Substitutions in a nanobody against a WXG100 protein

The target was a protein from Ilumatobacter annotated as a WXG100 family type VII secretion target, and the sequence used may be just one domain of it.

Target sequence: MSGTHAVTPDELASLGGTLKAQIEAVNTIITSVDNPLGSIAWTGPAKEKFTQEWSGNFKSALVKLNEAFEVAGTDCERRAEGARIALG

The binder was a nanobody of 126 residues, numbered sequentially along its chain instead of by an antibody scheme.

Starting sequence: EVQLVESGGGLVQPGGSLRLSCAASGRTSLLKDMAWFRQAPGQEREFVAGIRLSDGSTLYADSVRGRFTNSRDNSKNTLYLQMNSLRAEDTAVYYCAADIVNRPPIGTSEITYYYWGQGTLVTVSS

A model of the two together, with the target as the first chain:
């Protein structure tokens, strides 16, 4: 009986890798703001407010997103490995 | 979440030694670099020493090089700062900080560190 395409171990491993690859893009966003913010001679209330929002809110959200990518990517890789072992 | 708790501060005479500890707890696998910062009264917080957790490489501020040593105990997730030949100008609140993003080289600006402890006071007085 023809039916829906079942995900293969290779497709699942590929998805896992794709999810983990997003981590570097997110890290680049973080460092692209962090590094210049730490090195430029900027002072005053506007700088203080942006630094608080960046460090307390925006960076925190990006870190949580990376944790989600890591967890989901690792889960995909583990499921792919388990499927390969069962087939082997 | 990661929590950092400093200990080991106190009063010491010039020329003396202290060892500070920073115990990290929680999701410590997120940590990439750790550092010590200090803040003296009326001064801005300044970098003292950093360590990259992946390979143990270290970076020191010029003012402490040769006198302070960063080290860690991987089994306890604890960072140490051995402070020798202490001077009056080393008097400050010492903070432990942790960075969650790999960045070469180890960051020396407080803005790059995500997690912070509450600090431990070191007083060097004759």
């Amino acid at each position: 009986m023809s039916g829906t395409h079942a995900v293969t171990p290779d497709e699942l491993a590929s998805l896992g890798g794709t999810l983990k690859a997003q981590i570097e893009a997110v890290n680049t966003i973080i460092t692209s703001v962090d590094n210049p913010l730490g090195s430029i001679a900027w002072t005053g209330p506007a700088k203080e407010k942006f630094t608080q929002e960046w460090s307390g809110n925006f960076k925190s959200a990006l870190v949580k997103l990376n944790e989600a990518f890591e967890v989901a990517g690792t889960d995909c890789e583990r499921r792919a490995e388990g499927a390969r072992i069962a087939l082997g | 979440e990661v929590q950092l708790v400093e200990s080991g501060g106190g009063l010491v005479q010039p020329g003396g030694s202290l060892r500070l500890s920073c115990a990290a707890s929680g999701r410590t696998s997120l940590l990439k670099d750790m550092a010590w910062f200090r803040q003296a009264p009326g001064q801005e917080r300044e970098f003292v020493a950093g360590i990259r957790l992946s390979d143990g490489s270290t970076l020191y501020a010029d003012s402490v090089r040769g006198r302070f040593t960063n080290s860690r105990d991987n089994s306890k997730n604890t960072l140490y700062l051995q402070m020798n030949s202490l001077r009056a100008e080393d008097t400050a609140v010492y903070y432990c900080a942790a960075d969650i993003v790999n960045r070469p080289p180890i960051g020396t600006s407080e803005i790059t560190y995500y997690y912070w402890g509450q600090g431990t006071l070191v007083t060097v007085s004759s």

The site lay on the target's helices, from Ile23 to Gly38 and from Thr51 to Val71, and mixed nonpolar, polar and charged side chains. All structures and binding effects described here were computed, and none was measured. Each step made substitutions in the running best, initially the starting nanobody, for which no reliable binding pose was predicted. Residues belong to the binder unless marked as the target's.

1. P104Q+T112F changed CDR3, where neither old residue had defined contacts, since there was no reliable pose. The result was a predicted gain and became the running best. Phe112 lay against target Asp34, Asn35 and Gly38, and its backbone hydrogen-bonded to target Lys59, while Gln104 made no lasting contact. Glycine leaves room on a helix surface that a ring can cover, although removing the proline may also have helped by freeing the loop.

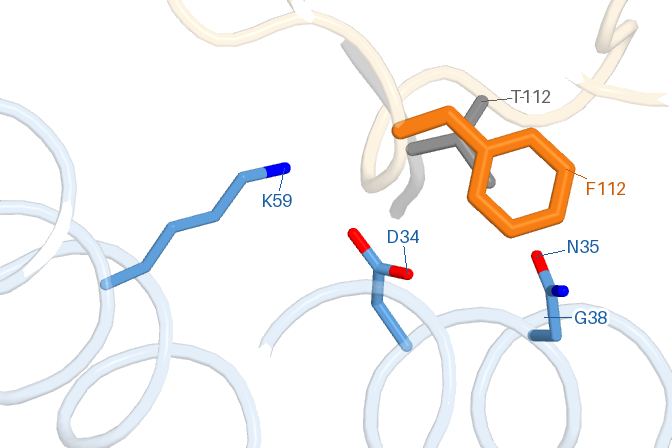
T112F with target Asp34, Asn35, Gly38 and Lys59; in close-ups, old side chains are gray, new ones orange and target residues blue. Throughout, dashed lines are the polar contacts of just the one model drawn; only those that persist from model to model count as bonds in the text.

2. S109T+Y113L replaced CDR3 residues that only grazed target Gly38 and Lys59, respectively. The pair came out behind in the prediction and was dropped. Neither new residue held a contact. Lys32 gained a salt bridge to target Glu24, but the hydrogen bonds from the Phe112 backbone to target Lys59 and from Tyr114 to target Ser60 disappeared. The old residues may have helped position their neighbors.

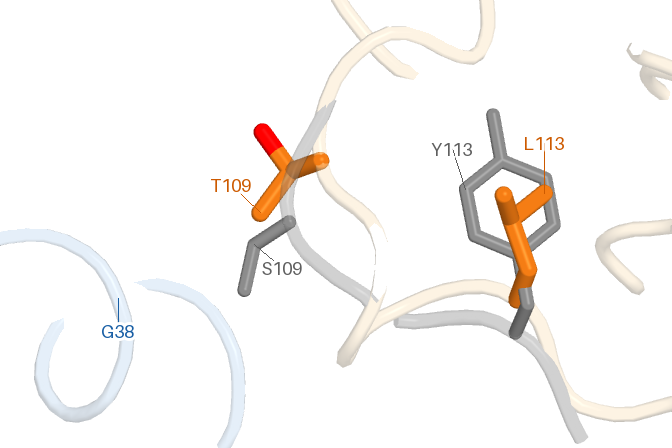
S109T+Y113L with target Gly38.

3. R27L+S29A+S109N involved both CDR1 and CDR3. Arg27 had formed a salt bridge with target Glu67 and touched target Val71, Ser29 had hydrogen-bonded to target Glu70, and Ser109 had brushed target Gly38. Predicted affinity rose sharply, and all three were kept. Leu27 rested on target Glu67 and Val71, Ala29 skimmed target Glu70, and Asn109 hydrogen-bonded to the backbone of target Gly38. The Ile100 backbone also gained a hydrogen bond to target Asn27. Exposed polar pairs compete with water, so exchanging them for nonpolar contact may have paid, though no substitution can be credited alone.

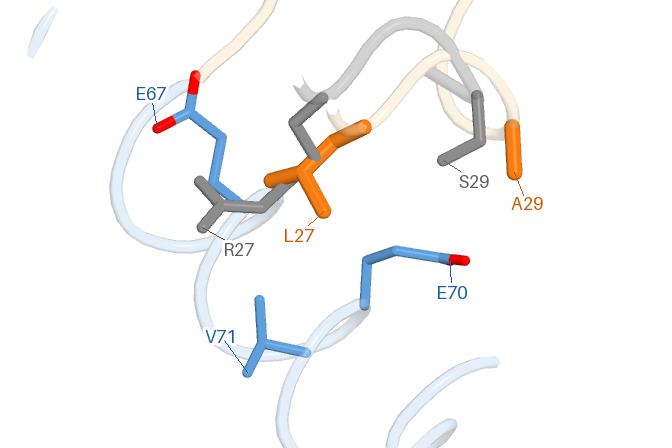
R27L+S29A with target Glu67, Glu70 and Val71.

4. L30F+F112V+Y114L altered three residues at the interface. Leu30 in CDR1 had nestled against target Ile23, Asn66, Glu67 and Glu70; Phe112 had covered the patch around target Gly38; and Tyr114 in CDR3 had touched target Ser60 and Val63, hydrogen-bonding to the serine. The predicted loss was large, and the set was rejected. No reliable pose remained. All the replacements were hydrophobic, which suggests that shape mattered as well as nonpolar character.

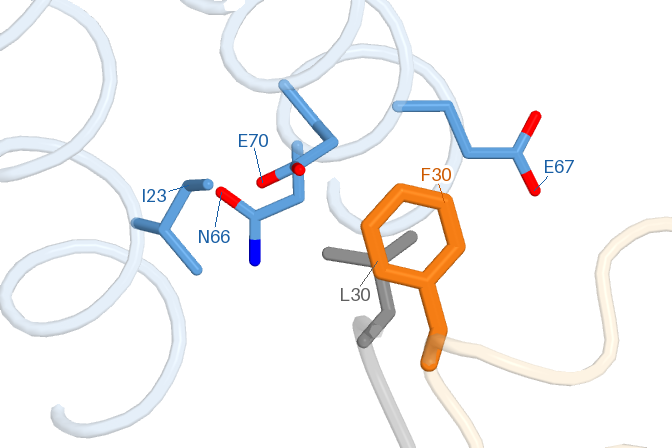
L30F with target Ile23, Asn66, Glu67 and Glu70.

5. K32R+Y114E+Y115L replaced CDR1's Lys32, then in light contact with target Glu24, and the CDR3 tyrosines that hydrogen-bonded to target Ser60 and Glu67. The combination was predicted to weaken binding and was discarded. Arg32 and Glu114 formed salt bridges with target Glu24 and Lys59, respectively, but Glu114 also sat near the negative target Asp34, and Leu115 only brushed target Val63. Hydrogen bonds from Asn109 and the Phe112 backbone vanished too. The new ion pairs apparently did not repay these costs.

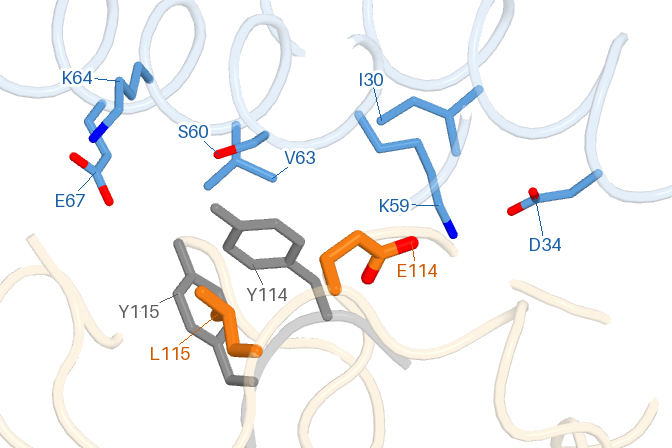
Y114E+Y115L with target residues including Asp34, Lys59, Ser60, Val63 and Glu67.

6. R103K+Y114T+Y115V changed the same tyrosines along with Arg103 in CDR3. That arginine had a salt bridge to target Asp34 and a hydrogen bond to target Asn35, but lay near the like-charged target Lys59. Predicted affinity fell steeply, leaving the running best unchanged. Lys103 kept both the salt bridge and the repulsion while losing the hydrogen bond. Thr114 touched target Lys59 and Val63 but no longer Ser60, and Val115 held no contact. The smaller side chains probably lacked the reach of those they replaced.

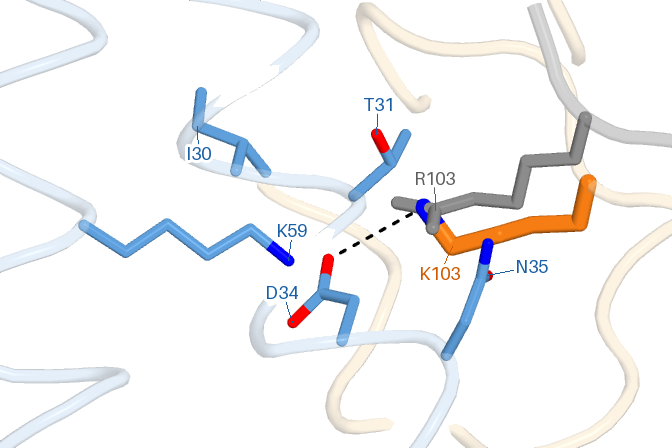
R103K with target Ile30, Thr31, Asp34, Asn35 and Lys59.

7. V101I+R103Y enlarged CDR3's Val101, which lay on target Asn27 and Thr31, and replaced the arginine paired with target Asp34. This was predicted to be damaging and was not kept. Ile101 additionally reached target Ile30, and Tyr103 hydrogen-bonded to target Asp34 and Lys59. Further along, however, Asn109 lost its bond to target Gly38, and Ile111 lost its hold on target Leu37 and Lys59. Local improvements may have come at the price of displacing the loop.

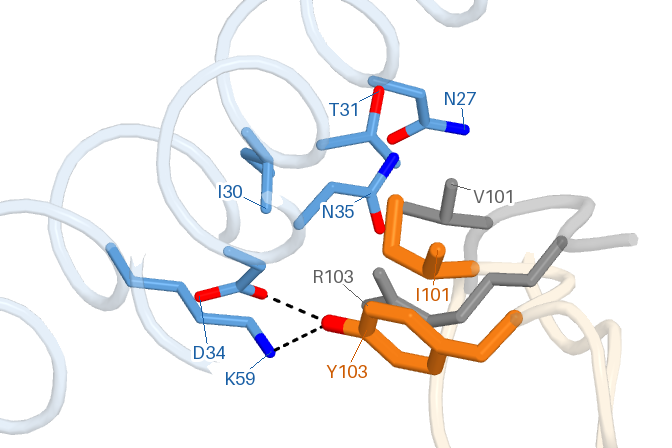
V101I+R103Y with target Asn27, Ile30, Thr31, Asp34, Asn35 and Lys59.

8. R103L+Y115W replaced the arginine bound to target Asp34 and Asn35 and the tyrosine bonded to target Glu67. The pair came out ahead in the prediction and became the running best. Leu103 lay against target Asp34 and Asn35, and Trp115 against target Val63. Asp99 gained a salt bridge to target Lys59, despite nearing target Asp34, and Ile100 reached target Asn66, while Asn109 and the Ile111 backbone lost hydrogen bonds. Removing a positive charge beside the target lysine may have helped. Tyrosine had removed it too, so leucine's shape or the added tryptophan probably also mattered.

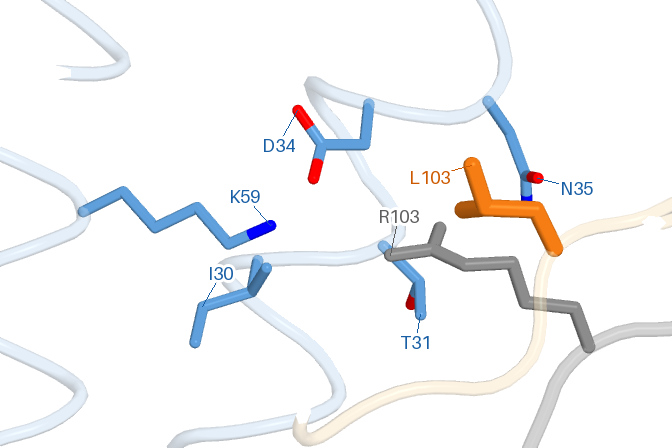
R103L with target Ile30, Thr31, Asp34, Asn35 and Lys59.

9. N102S+I111V shortened two CDR3 residues: Asn102, which grazed target Thr31, and Ile111, which rested on target Thr51. The substitutions were predicted to be tolerated, but with no clear gain they were not adopted. Both contacts persisted, suggesting that the atoms removed contributed little.

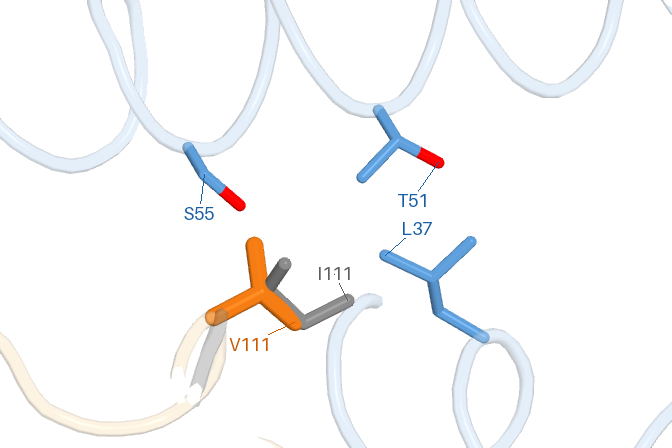
I111V with target Leu37, Thr51 and Ser55.

10. A29N+I111V+Y114Q changed the residues beside target Glu70, Thr51 and the Ser60 and Val63 pair, respectively. A predicted loss followed, and the running best stood. Asn29 hydrogen-bonded to target Glu70 and Val111 kept its contact, but Gln114 retained only target Val63, and Asp99 lost its salt bridge. Since valine had been tolerated in step 9, the cause more likely lay at position 114 or 29.

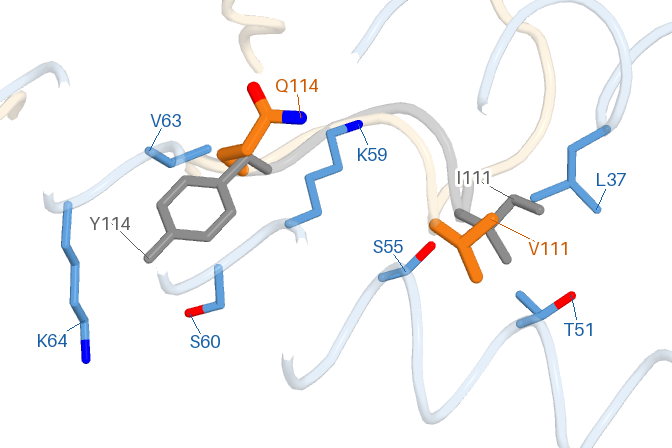
I111V+Y114Q with target residues including Thr51, Lys59, Ser60 and Val63.

11. D99L+L103V removed the CDR3 aspartate that paired with target Lys59 near target Asp34, and shortened the leucine lying on target Asp34 and Asn35. The design fell far behind in the prediction and was set aside. Leu99 found no steady partner, and Val103 scarcely reached target Asn35. Gln104 lost a backbone hydrogen bond to that asparagine, and Ile111 and Phe112 slipped off target Thr51 and Leu37. Relieving the repulsion between aspartates apparently counted for less than the lost salt bridge and packing.

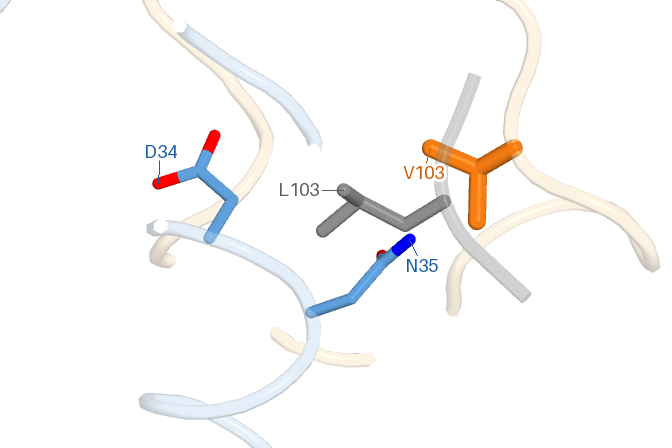
L103V with target Asp34 and Asn35.

12. E110S+I111V changed CDR3's Glu110, which had no lasting target contact, and the isoleucine on target Thr51. Predicted affinity stayed about level, and the running best was retained. Ser110 remained unengaged while Val111 still met the threonine, so the negative charge seemed dispensable.

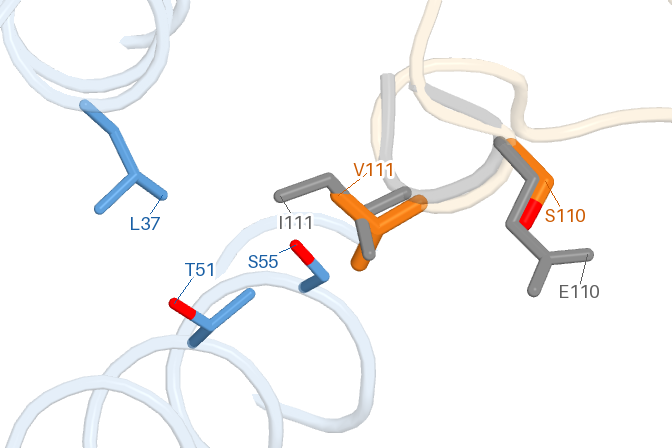
E110S+I111V with target Leu37, Thr51 and Ser55.

13. N102S+E110S combined changes at the residue grazing target Thr31 and the unengaged glutamate. The pair was predicted to be neutral and was not carried forward. Ser102 brushed the same threonine and Ser110 held no contact, consistent with both positions being peripheral.

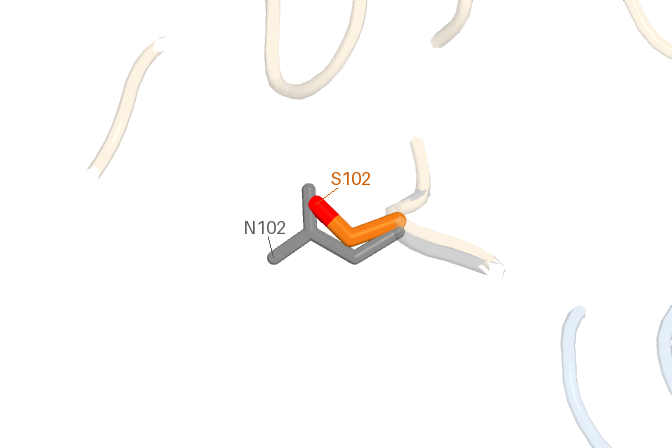
N102S, with no target residue close enough to be drawn.

14. I100W+Y114H replaced CDR3's Ile100, which lay against target Val63 and Asn66 with its backbone bonded to target Asn27, and the tyrosine on target Ser60 and Val63. The prediction was a large loss, so neither was kept. Trp100 extended its contacts to target Glu67 but lost the backbone bond. His114 preserved the packing without the hydrogen bond to the serine, and Glu1 came near the like-charged target Glu67. The bulky tryptophan may have shifted the backbone, while histidine could not stand in for tyrosine's hydroxyl.

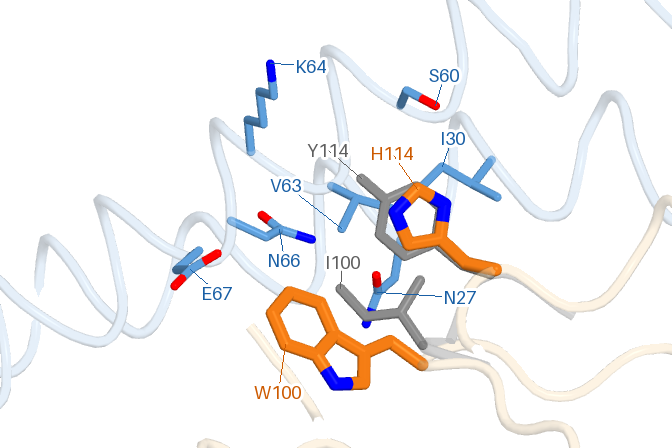
I100W+Y114H with target residues including Asn27, Ser60, Val63, Asn66 and Glu67.

15. L30K+F112W changed the leucine now against target Ile23, Glu67 and Glu70, and the phenylalanine now over target Asp34, Leu37 and Gly38. The pair was predicted to be severely damaging and was rejected. With no reliable pose, there were no contacts to explain the result. Lysine might have suited the glutamates but not the isoleucine, and tryptophan might have been too large.

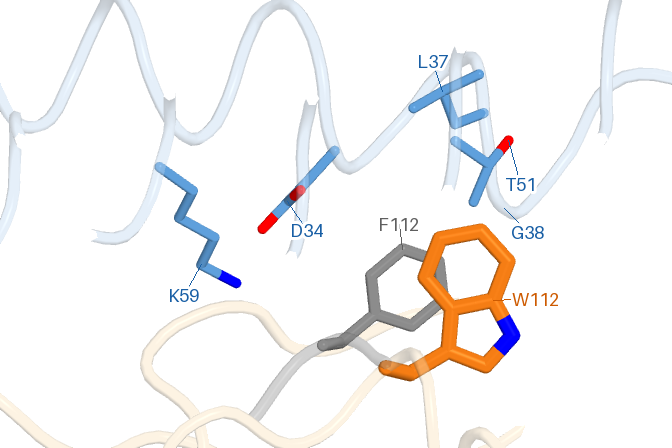
F112W with target Asp34, Leu37, Gly38, Thr51 and Lys59.

16. L27D+N102L replaced the leucine on target Glu67 and Val71 and the asparagine grazing target Thr31. Predicted affinity fell, and the running best stayed. Asp27 gave up the packing and placed a negative charge beside target Glu67, while Leu102 still only skimmed the threonine. Backbone hydrogen bonds from Gln104 and Phe112 were also lost. Repulsion at position 27 was the likelier cause, though it was not isolated.

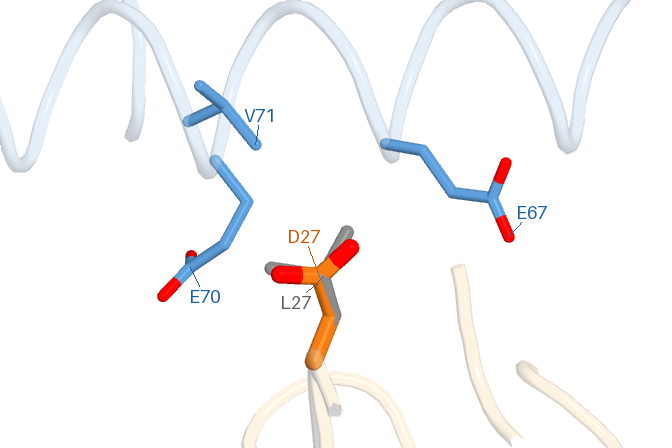
L27D with target Glu67, Glu70 and Val71.

17. L30F+F112M again altered the residues seated by target Ile23 and target Gly38. The substitutions were predicted to weaken binding greatly and were dropped. Phe30 kept the leucine's contacts and added target Asn66, but Met112 touched only target Leu37 and lost the backbone bond to target Lys59. Leu27, Ile100 and Val101 also lost contacts. Methionine probably covered the patch less well than a flat ring, and the larger Phe30 may have displaced nearby residues.

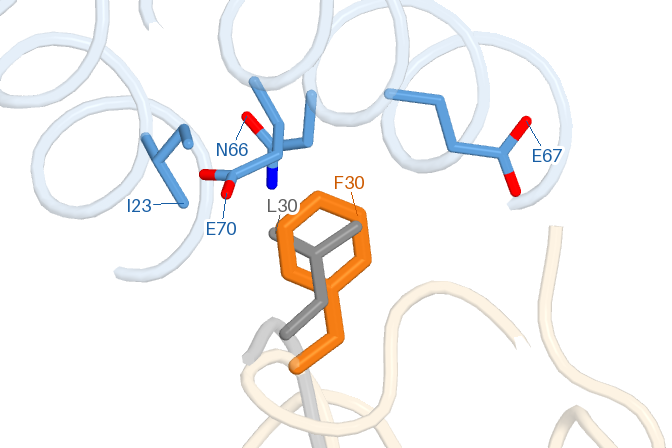
L30F with target Ile23, Asn66, Glu67 and Glu70.

18. L27V+Y114L replaced the leucine touching target Glu67 and Val71 and the tyrosine bonded to target Ser60. This design came out well behind in the prediction and was discarded. Val27 met only target Glu70, and Leu114 lay on target Lys59 and Val63 with no bond to the serine. Both were probably too short to preserve the earlier fit.

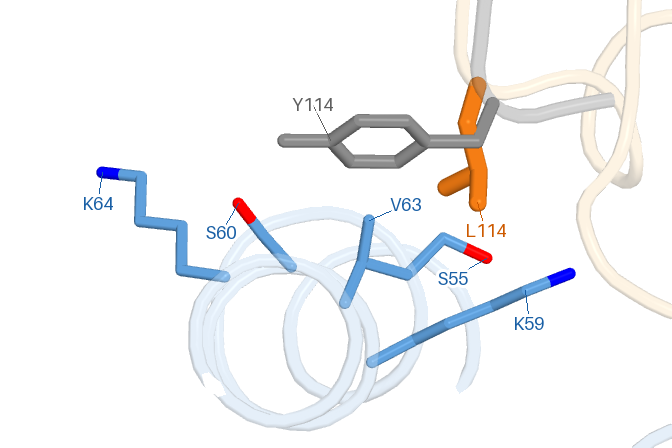
Y114L with target Ser55, Lys59, Ser60, Val63 and Lys64.

The overall best was the design from step 8, carrying R27L+S29A+R103L+P104Q+S109N+T112F+Y115W. It came out far ahead of the start in the prediction, with a confidently modelled interface.

Final sequence: EVQLVESGGGLVQPGGSLRLSCAASGLTALLKDMAWFRQAPGQEREFVAGIRLSDGSTLYADSVRGRFTNSRDNSKNTLYLQMNSLRAEDTAVYYCAADIVNLQPIGTNEIFYYWWGQGTLVTVSS

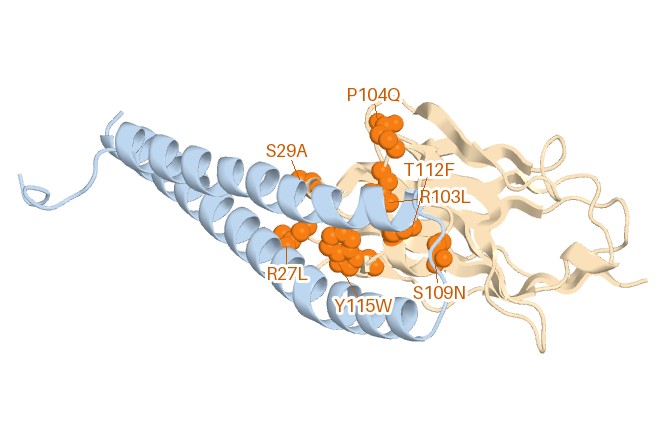
The whole final complex, with the target in pale blue, the binder in pale orange and side chains that differ from the start as orange spheres.

The predictions favored well-fitted nonpolar side chains, even against polar target residues, although every substitution was tested in combination. In CDR1, they favored Leu27 on target Glu67 and Val71 and Leu30 by target Ile23, with Lys32 pairing with target Glu24. In CDR3, they favored aliphatic Ile100, Val101 and Leu103, with Phe112 over target Leu37 and Gly38 and Trp115 on target Val63. The supporting polar contacts were Asp99 with target Lys59, Tyr114 with target Ser60, and backbone hydrogen bonds from positions 100, 104 and 112. Positions 102, 110 and 111 tolerated smaller residues.

The predictions disfavored an acid at position 27, a shorter residue at 27 or 103, more bulk at 100, and every design that replaced Tyr114 or changed Leu30 and Phe112 together. New salt bridges or hydrogen bonds offered no predicted benefit when they came at the cost of this arrangement.